User: The target is a helix-turn-helix protein from Pontibacter: MIFVIVSSCSVVKQREELLKALGIKIKEARIAKGLSHVQLASEADIAVSQVWRIETGKVNVTVVTLYAIADALDVSIYELLDSSRRGI
The starting nanobody, numbered sequentially, is: QVQLQESGGGLVQAGGSLRLSCAASGSISSDYLMTWYRQAPGKQREWVATMDDDGEKSYASSVEGRFTLSRDNAKNTVYLQMNSLKPEDTAVYYCNLFGDLNDYWGQGTQVTVSS

In silico complex, binder last:
């Protein structure tokens, strides 16, 4: 139990940083396209709360949802992921 | 338990102004997405305005230039200033707050704009 808790803390922090970096890229792309949270949510067929939670790194977005977001933003999924992998 | 209380609705003549408030009672993070929706009788619910925790604001084209969002984090309250009101703005206005894990919905406040 104690060993697992210590390992979980390190992994949780790295995951949080990755999700925040991804969320920043998504938000930047949305603003560049001139879309509101509501408009992106409609285009990606997800809840507006999910757009905001994804952009602020509060949820671990699924691959399917990420493809829907990239489609709605008319960007490559690699553009969203490239900076989040390296820039963290 | 967190509850939302809308206030400031009422009857106003066309061209007039109202300020709606959405106050959260209870303990809530200052990081949230806030939206206003409205629903007129016999119509689908329509998005009105959104503000995030970074202060990004967006408005439906039907209200842009006339409606303004603001927030007071110390009071956990968000405001919708509605100017140059038109009869078409007549609706029940709902405030929604989306936090990290929880969604909060208000019960609505009636706005009636007479010609």
């Amino acid at each position: 139990m104690i060993f697992v808790i210590v390992s979980s803390c390190s992994v949780v922090k790295q995951r949080e940083e990755l999700l925040k970096a991804l969320g920043i890229k998504i938000k930047e792309a949305r603003i560049a396209k001139g879309l509101s949270h509501v408009q992106l949510a409609s285009e990606a067929d997800i809840a507006v709360s999910q757009v905001w939670r994804i952009e602020t790194g509060k949820v671990n977005v699924t691959v399917v949802t990420l493809y829907a977001i990239a489609d709605a933003l008319d960007v490559s999924i690699y553009e969203l992921l490239d900076s989040s992998r390296r820039g963290i | 338990q967190v509850q939302l209380q809308e206030s400031g609705g009422g009857l106003v003549q066309a061209g007039g102004s109202l300020r709606l408030s959405c106050a959260a009672s209870g303990s809530i993070s200052s990081d949230y997405l806030m939206t206003w929706y409205r629903q007129a009788p016999g119509k689908q619910r329509e998005w009105v305005a959104t503000m995030d925790d970074d202060g990004e604001k967006s408005y439906a084209s039907s209200v842009e230039g006339r409606f303004t969002l603001s927030r007071d984090n110390a009071k956990n309250t968000v405001y919708l200033q509605m100017n140059s009101l038109k009869p078409e703005d007549t609706a029940v206005y709902y405030c929604n707050l989306f936090g990290d894990l929880n969604d909060y919905w208000g019960q609505g406040t009636q706005v009636t704009v007479s010609s």
Where do they meet?

Advisor: On a mostly helical, positively charged face. The binder's CDR1 residue Leu33 rests against target His37, Val48 and Trp52, and framework Trp47 against Ser36 and Val38. CDR2's Asp52, Asp54 and Glu56 pair with target Lys27, Glu56 also with Arg30, while CDR3 meets Arg53 and Lys58. All structures and binding effects here are predictions and may be mistaken.

User: What do Tyr32Trp and Asp103Glu do?

Advisor: The variant scores below the starting template. Position 32 in CDR1 only grazes target Trp52 either way, but the longer Glu103 in CDR3 loses the salt bridge to Arg53. Binder Asp53 also loses its hydrogen bond and packing with Trp52.

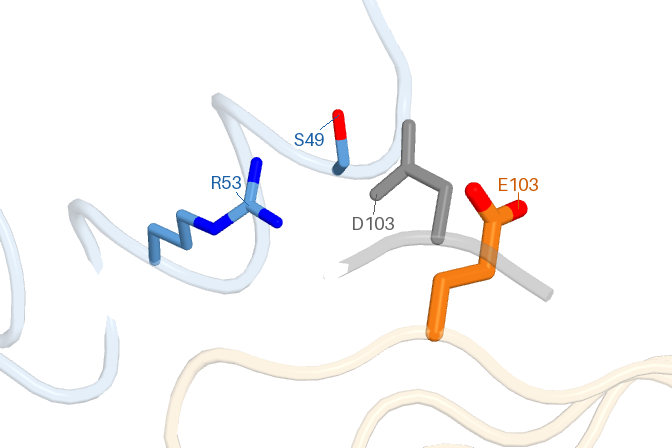
Asp103Glu near target Ser49 and Arg53, with the old side chain gray, the new orange and the target blue. Here and below, any dashes link polar atoms that lie close in one sampled model; the text counts only contacts that most of the models share.

User: And Tyr32Trp, Phe98Val and Asp103Glu?

Advisor: This scores level with the template, which stays. In CDR3, Phe98 lies against target Val48 and Ser49, whereas the smaller Val98 meets Ser49 and Trp52. Binder Asp31 gains packing on Trp52 and Lys58. Valine is the only difference from the previous variant, so it appears to offset that loss.

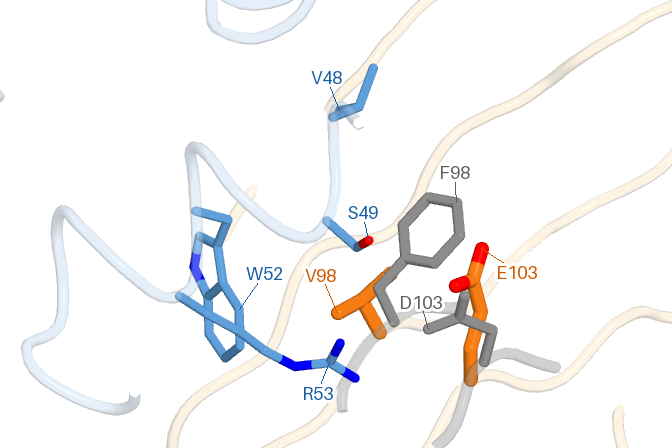
Phe98Val and Asp103Glu with target Val48, Ser49, Trp52 and Arg53.

User: What about Asp31Glu, Tyr32Trp, Phe98Val and Gly99Gln?

Advisor: This is a better predicted binder, and becomes the template. Asp31 only brushes the target, while Glu31 lies against Trp52 and forms a salt bridge with Lys58, plausibly through its extra reach. Val98 again meets Trp52. Gln99 loses glycine's backbone hydrogen bond to Arg53, but binder Leu101 gains one. No single mutation can take the credit.

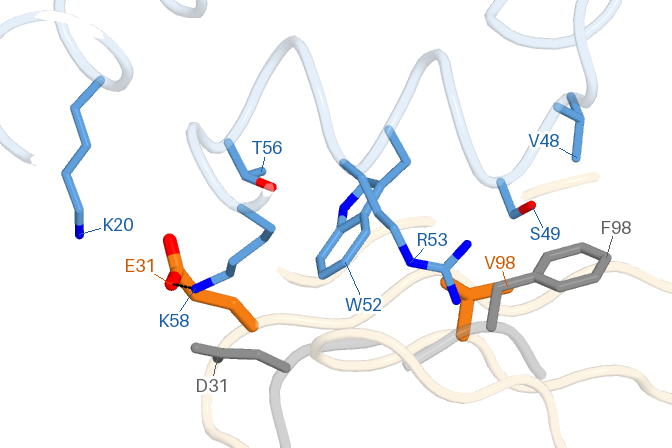
Phe98Val and Asp31Glu with target Ser49, Trp52 and Lys58.

User: How do Trp32Tyr, Leu33Ser, Ser58Arg and Val98Ile fare?

Advisor: They score far below the template, with no reliable placement on the target. Small, polar serine probably cannot replace Leu33's packing against His37 and Trp52, though the other mutations may contribute.

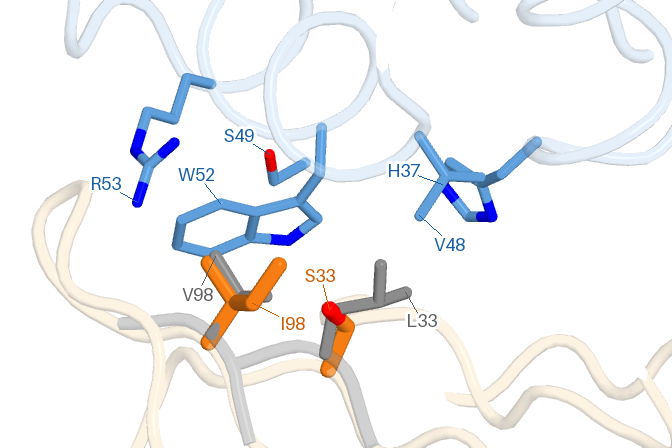
Val98Ile and Leu33Ser overlaid on the template's pose, near target His37, Ser49 and Trp52.

User: And Glu31Tyr with Leu33Val?

Advisor: That is a much poorer predicted binder, whose position is uncertain. Tyrosine removes the charge that pairs with target Lys58, and valine shortens the side chain reaching His37 and Trp52. Either could be responsible.

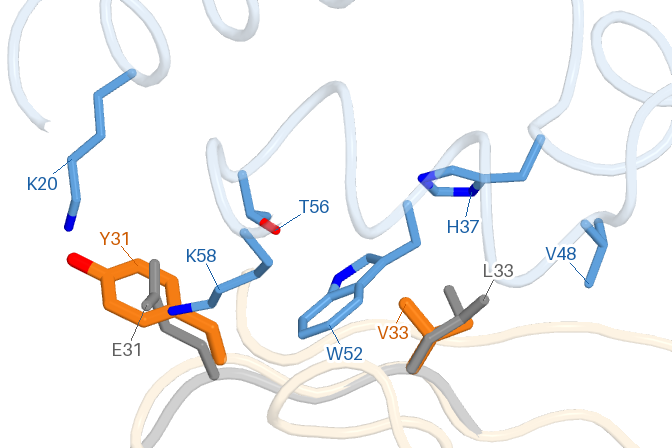
Glu31Tyr and Leu33Val overlaid on the template's pose, near target His37, Trp52 and Lys58.

User: What happens with Asp53Ser, Asn102Asp and Glu at 103, Asp103Glu?

Advisor: The variant is superior by the score, and all three carry forward. Ser53 in CDR2 gives up a faint contact with target Trp52, Asp102 keeps the backbone hydrogen bond to Arg53, and Glu103 loses its salt bridge there. These contacts do not explain the gain.

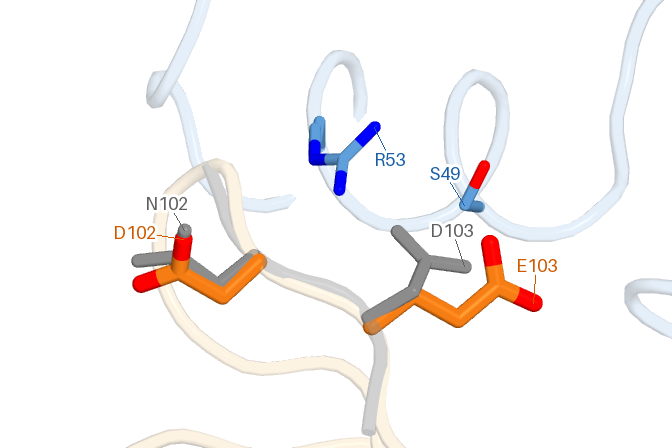
Asp103Glu and Asn102Asp with target Ser49 and Arg53.

User: What of Glu31Leu, Leu33Ile, Asp52Arg and Asp102Tyr?

Advisor: By the score it is far inferior, and no dependable complex emerges. Three acids disappear, including Glu31, which now pairs with target Lys20 as well as Lys58. Arg52 would bring a positive charge toward Lys27, likely repelling it.

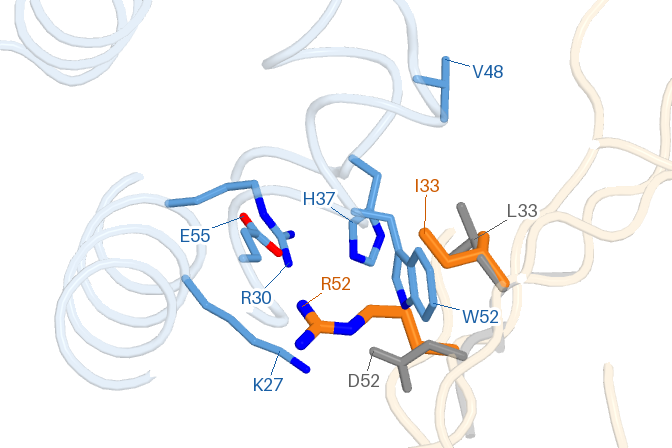
Asp52Arg and Leu33Ile overlaid on the template's pose, near target Lys27, His37 and Trp52.

User: And Glu31Asp with Asp100Glu?

Advisor: The score is essentially unchanged, so the template stays. Asp31 keeps target Trp52 and Lys58 but loses Lys20. Glu100 keeps the backbone bond to Arg53 and adds packing and a salt bridge with Lys58. The loss and gain may cancel.

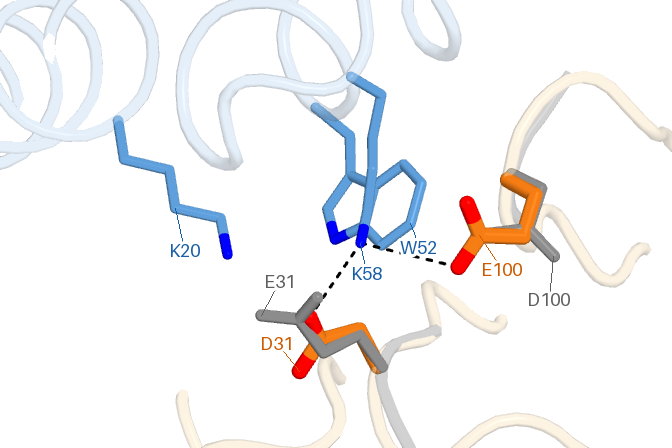
Glu31Asp and Asp100Glu with target Lys20, Trp52 and Lys58.

User: How about Trp32Gln, Asp52Asn, Val98Phe and Glu103Leu?

Advisor: These make a far poorer predicted binder, without a trustworthy pose. Two acids go, including a partner of target Lys27, and a bulky ring returns beside Ser49 and Trp52. The starting design accommodates Phe98, so bulk alone is a doubtful explanation.

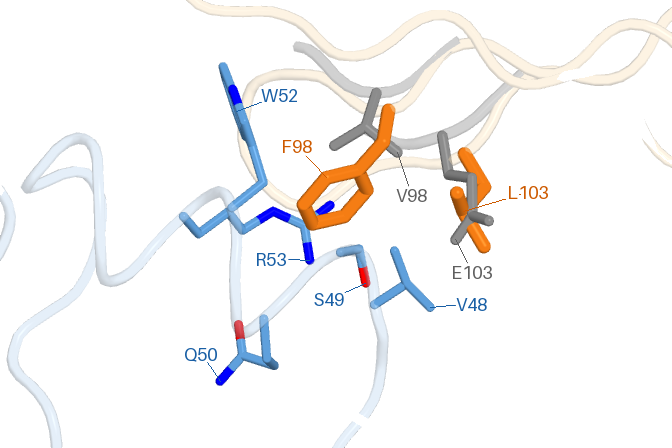
Val98Phe and Glu103Leu overlaid on the template's pose, near target Ser49, Trp52 and Arg53.

User: What do Asp100Gln and Leu101Arg do?

Advisor: The pair scores below the template. Arg101 gains a hydrogen bond to the backbone of target Lys58, but binder positions 100, 101 and 102 all lose their backbone bonds to Arg53. A more positive loop may sit poorly against this basic patch.

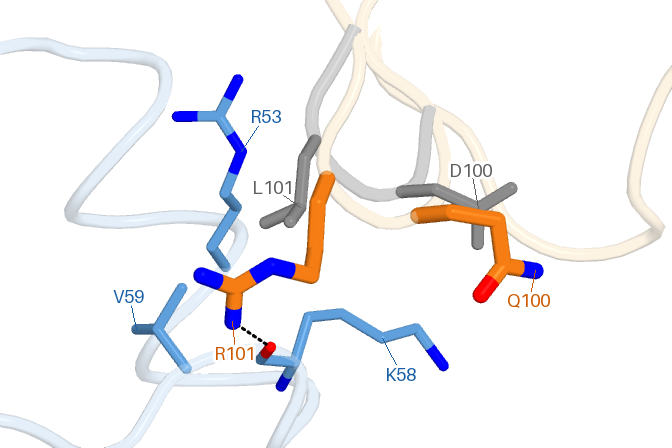
Leu101Arg and Asp100Gln with target Arg53, Lys58 and Val59.

User: And Leu33Glu, Asp52Tyr, Val98Asp and Asp102Trp?

Advisor: The result is far inferior by the score, with no settled binding position. Charges replace the two hydrophobic side chains against target Trp52, where shedding water would probably be costly. Large rings also replace the acids near Lys27 and Arg53.

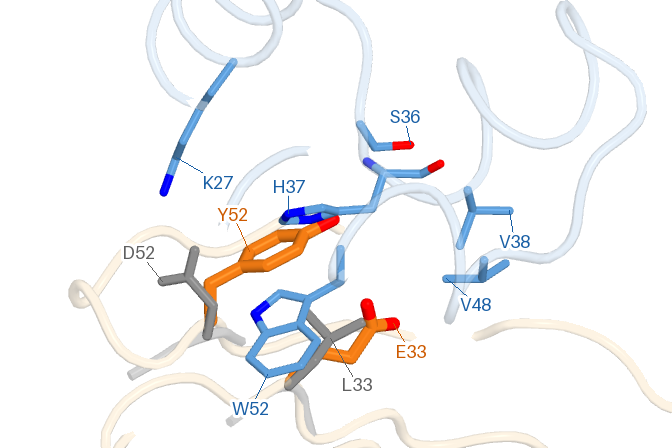
Leu33Glu and Asp52Tyr overlaid on the template's pose, near target Lys27, His37 and Trp52.

User: What about Glu31Asp, Gln99Lys and Glu103Leu?

Advisor: This is a poorer predicted binder. Asp31 again loses target Lys20, although binder Asp100 gains a salt bridge to Lys58. Lys99 and Leu103 make only glancing contacts, like their predecessors, so the loop's more positive charge may be the cost.

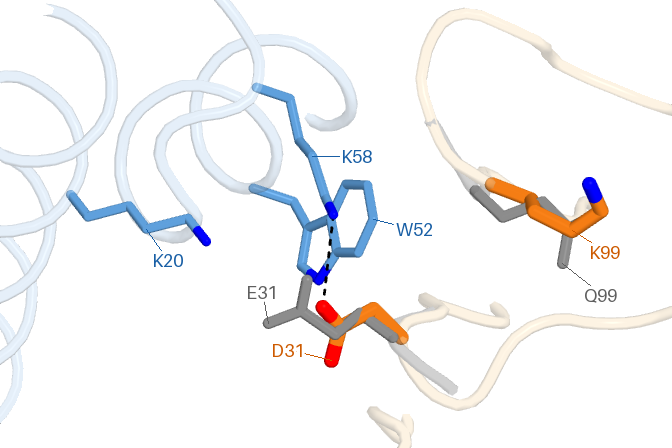
Glu31Asp and Gln99Lys with target Lys20, Trp52 and Lys58.

User: How do Leu33Ala, Leu101Asp and Glu103Tyr compare?

Advisor: They fall far below the template in score, and the pose is unreliable. Alanine removes most of the side chain lying against target His37 and Trp52, a likely cause, although Asp101 could also disturb the backbone that meets Arg53.

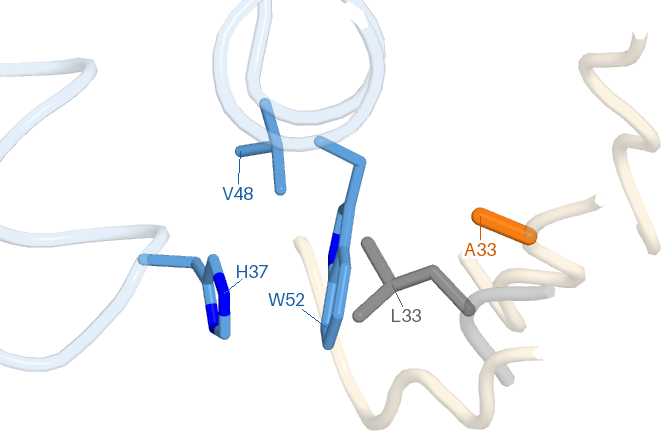
Leu33Ala with target His37, Val48 and Trp52.

User: And Trp32Tyr, Asp52Ser and Asp100Glu?

Advisor: The variant is on a par by the score, and is not kept. Tyr32 skims target Trp52 as tryptophan does. Ser52 loses the Lys27 salt bridge and most contact with His37, while Glu100 again pairs with Lys58, perhaps compensating. An acid at 52 therefore seems dispensable here.

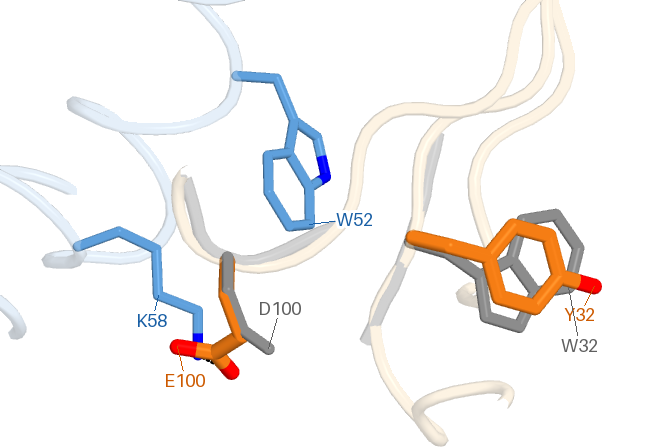
Asp100Glu and Trp32Tyr with target Trp52 and Lys58.

User: What happens with Met34Leu and Asp52Glu?

Advisor: This scores above the template and replaces it. Glu52 keeps aspartate's salt bridge to target Lys27 and packing on His37, then adds hydrogen bonds to His37 and Trp52 and packing on Trp52, despite nearing the like-charged Glu55. Neither residue at 34 steadily contacts the target, so glutamate's reach is the likelier cause, though it is not tested alone.

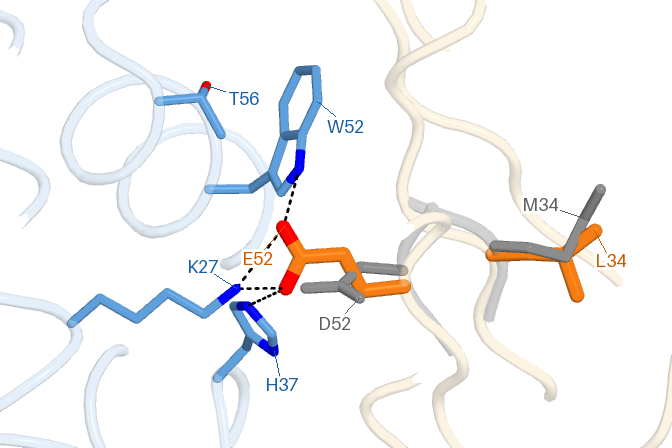
Asp52Glu and Met34Leu with target Lys27, His37 and Trp52.

User: And Ser58Asn, Val98Gly and Asp100Phe?

Advisor: The variant is a much poorer predicted binder, with no convincing pose. Glycine removes the side chain against target Ser49 and Trp52 and may loosen CDR3, while Phe100 removes an acid near Arg53 and Lys58. Binder Ser58 has only a faint contact with Ser36 to lose.

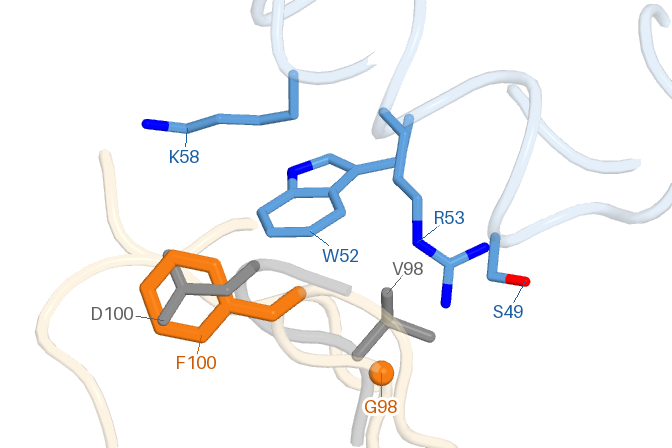
Asp100Phe and Val98Gly with target Ser49, Trp52, Arg53 and Lys58.

User: Which design is best overall?

Advisor: The template carrying Met34Leu and Asp52Glu, which scores far above the start and has a confidently predicted interface: QVQLQESGGGLVQAGGSLRLSCAASGSISSEWLLTWYRQAPGKQREWVATMESDGEKSYASSVEGRFTLSRDNAKNTVYLQMNSLKPEDTAVYYCNLVQDLDEYWGQGTQVTVSS

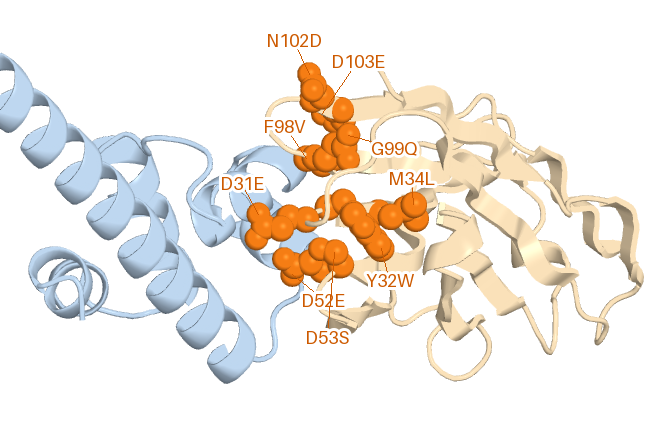
The final complex, with the target pale blue, the binder pale orange and side chains differing from the start as orange spheres.

User: What does this target want from a binder?

Advisor: The predictions favor a hydrophobic center ringed by acids. Binder Leu33 and Val98 pack around target Trp52, also touching His37 and Ser49 respectively, while Trp47 covers Ser36 and Val38. Every variant replacing Leu33 scores far lower, though each carries other mutations.

Around that center, they favor Glu31 for target Lys58, Glu52 for Lys27, His37 and Trp52, and the unchanged Asp54 and Glu56 for the Lys27 and Arg30 patch. The backbone of binder residues 100 to 102 should stay placed to hydrogen bond with Arg53.

They argue against replacing Leu33, putting glycine or a charge at 98, and adding positive charge in CDR2 or CDR3. An extra salt bridge alone does not guarantee a better predicted binder.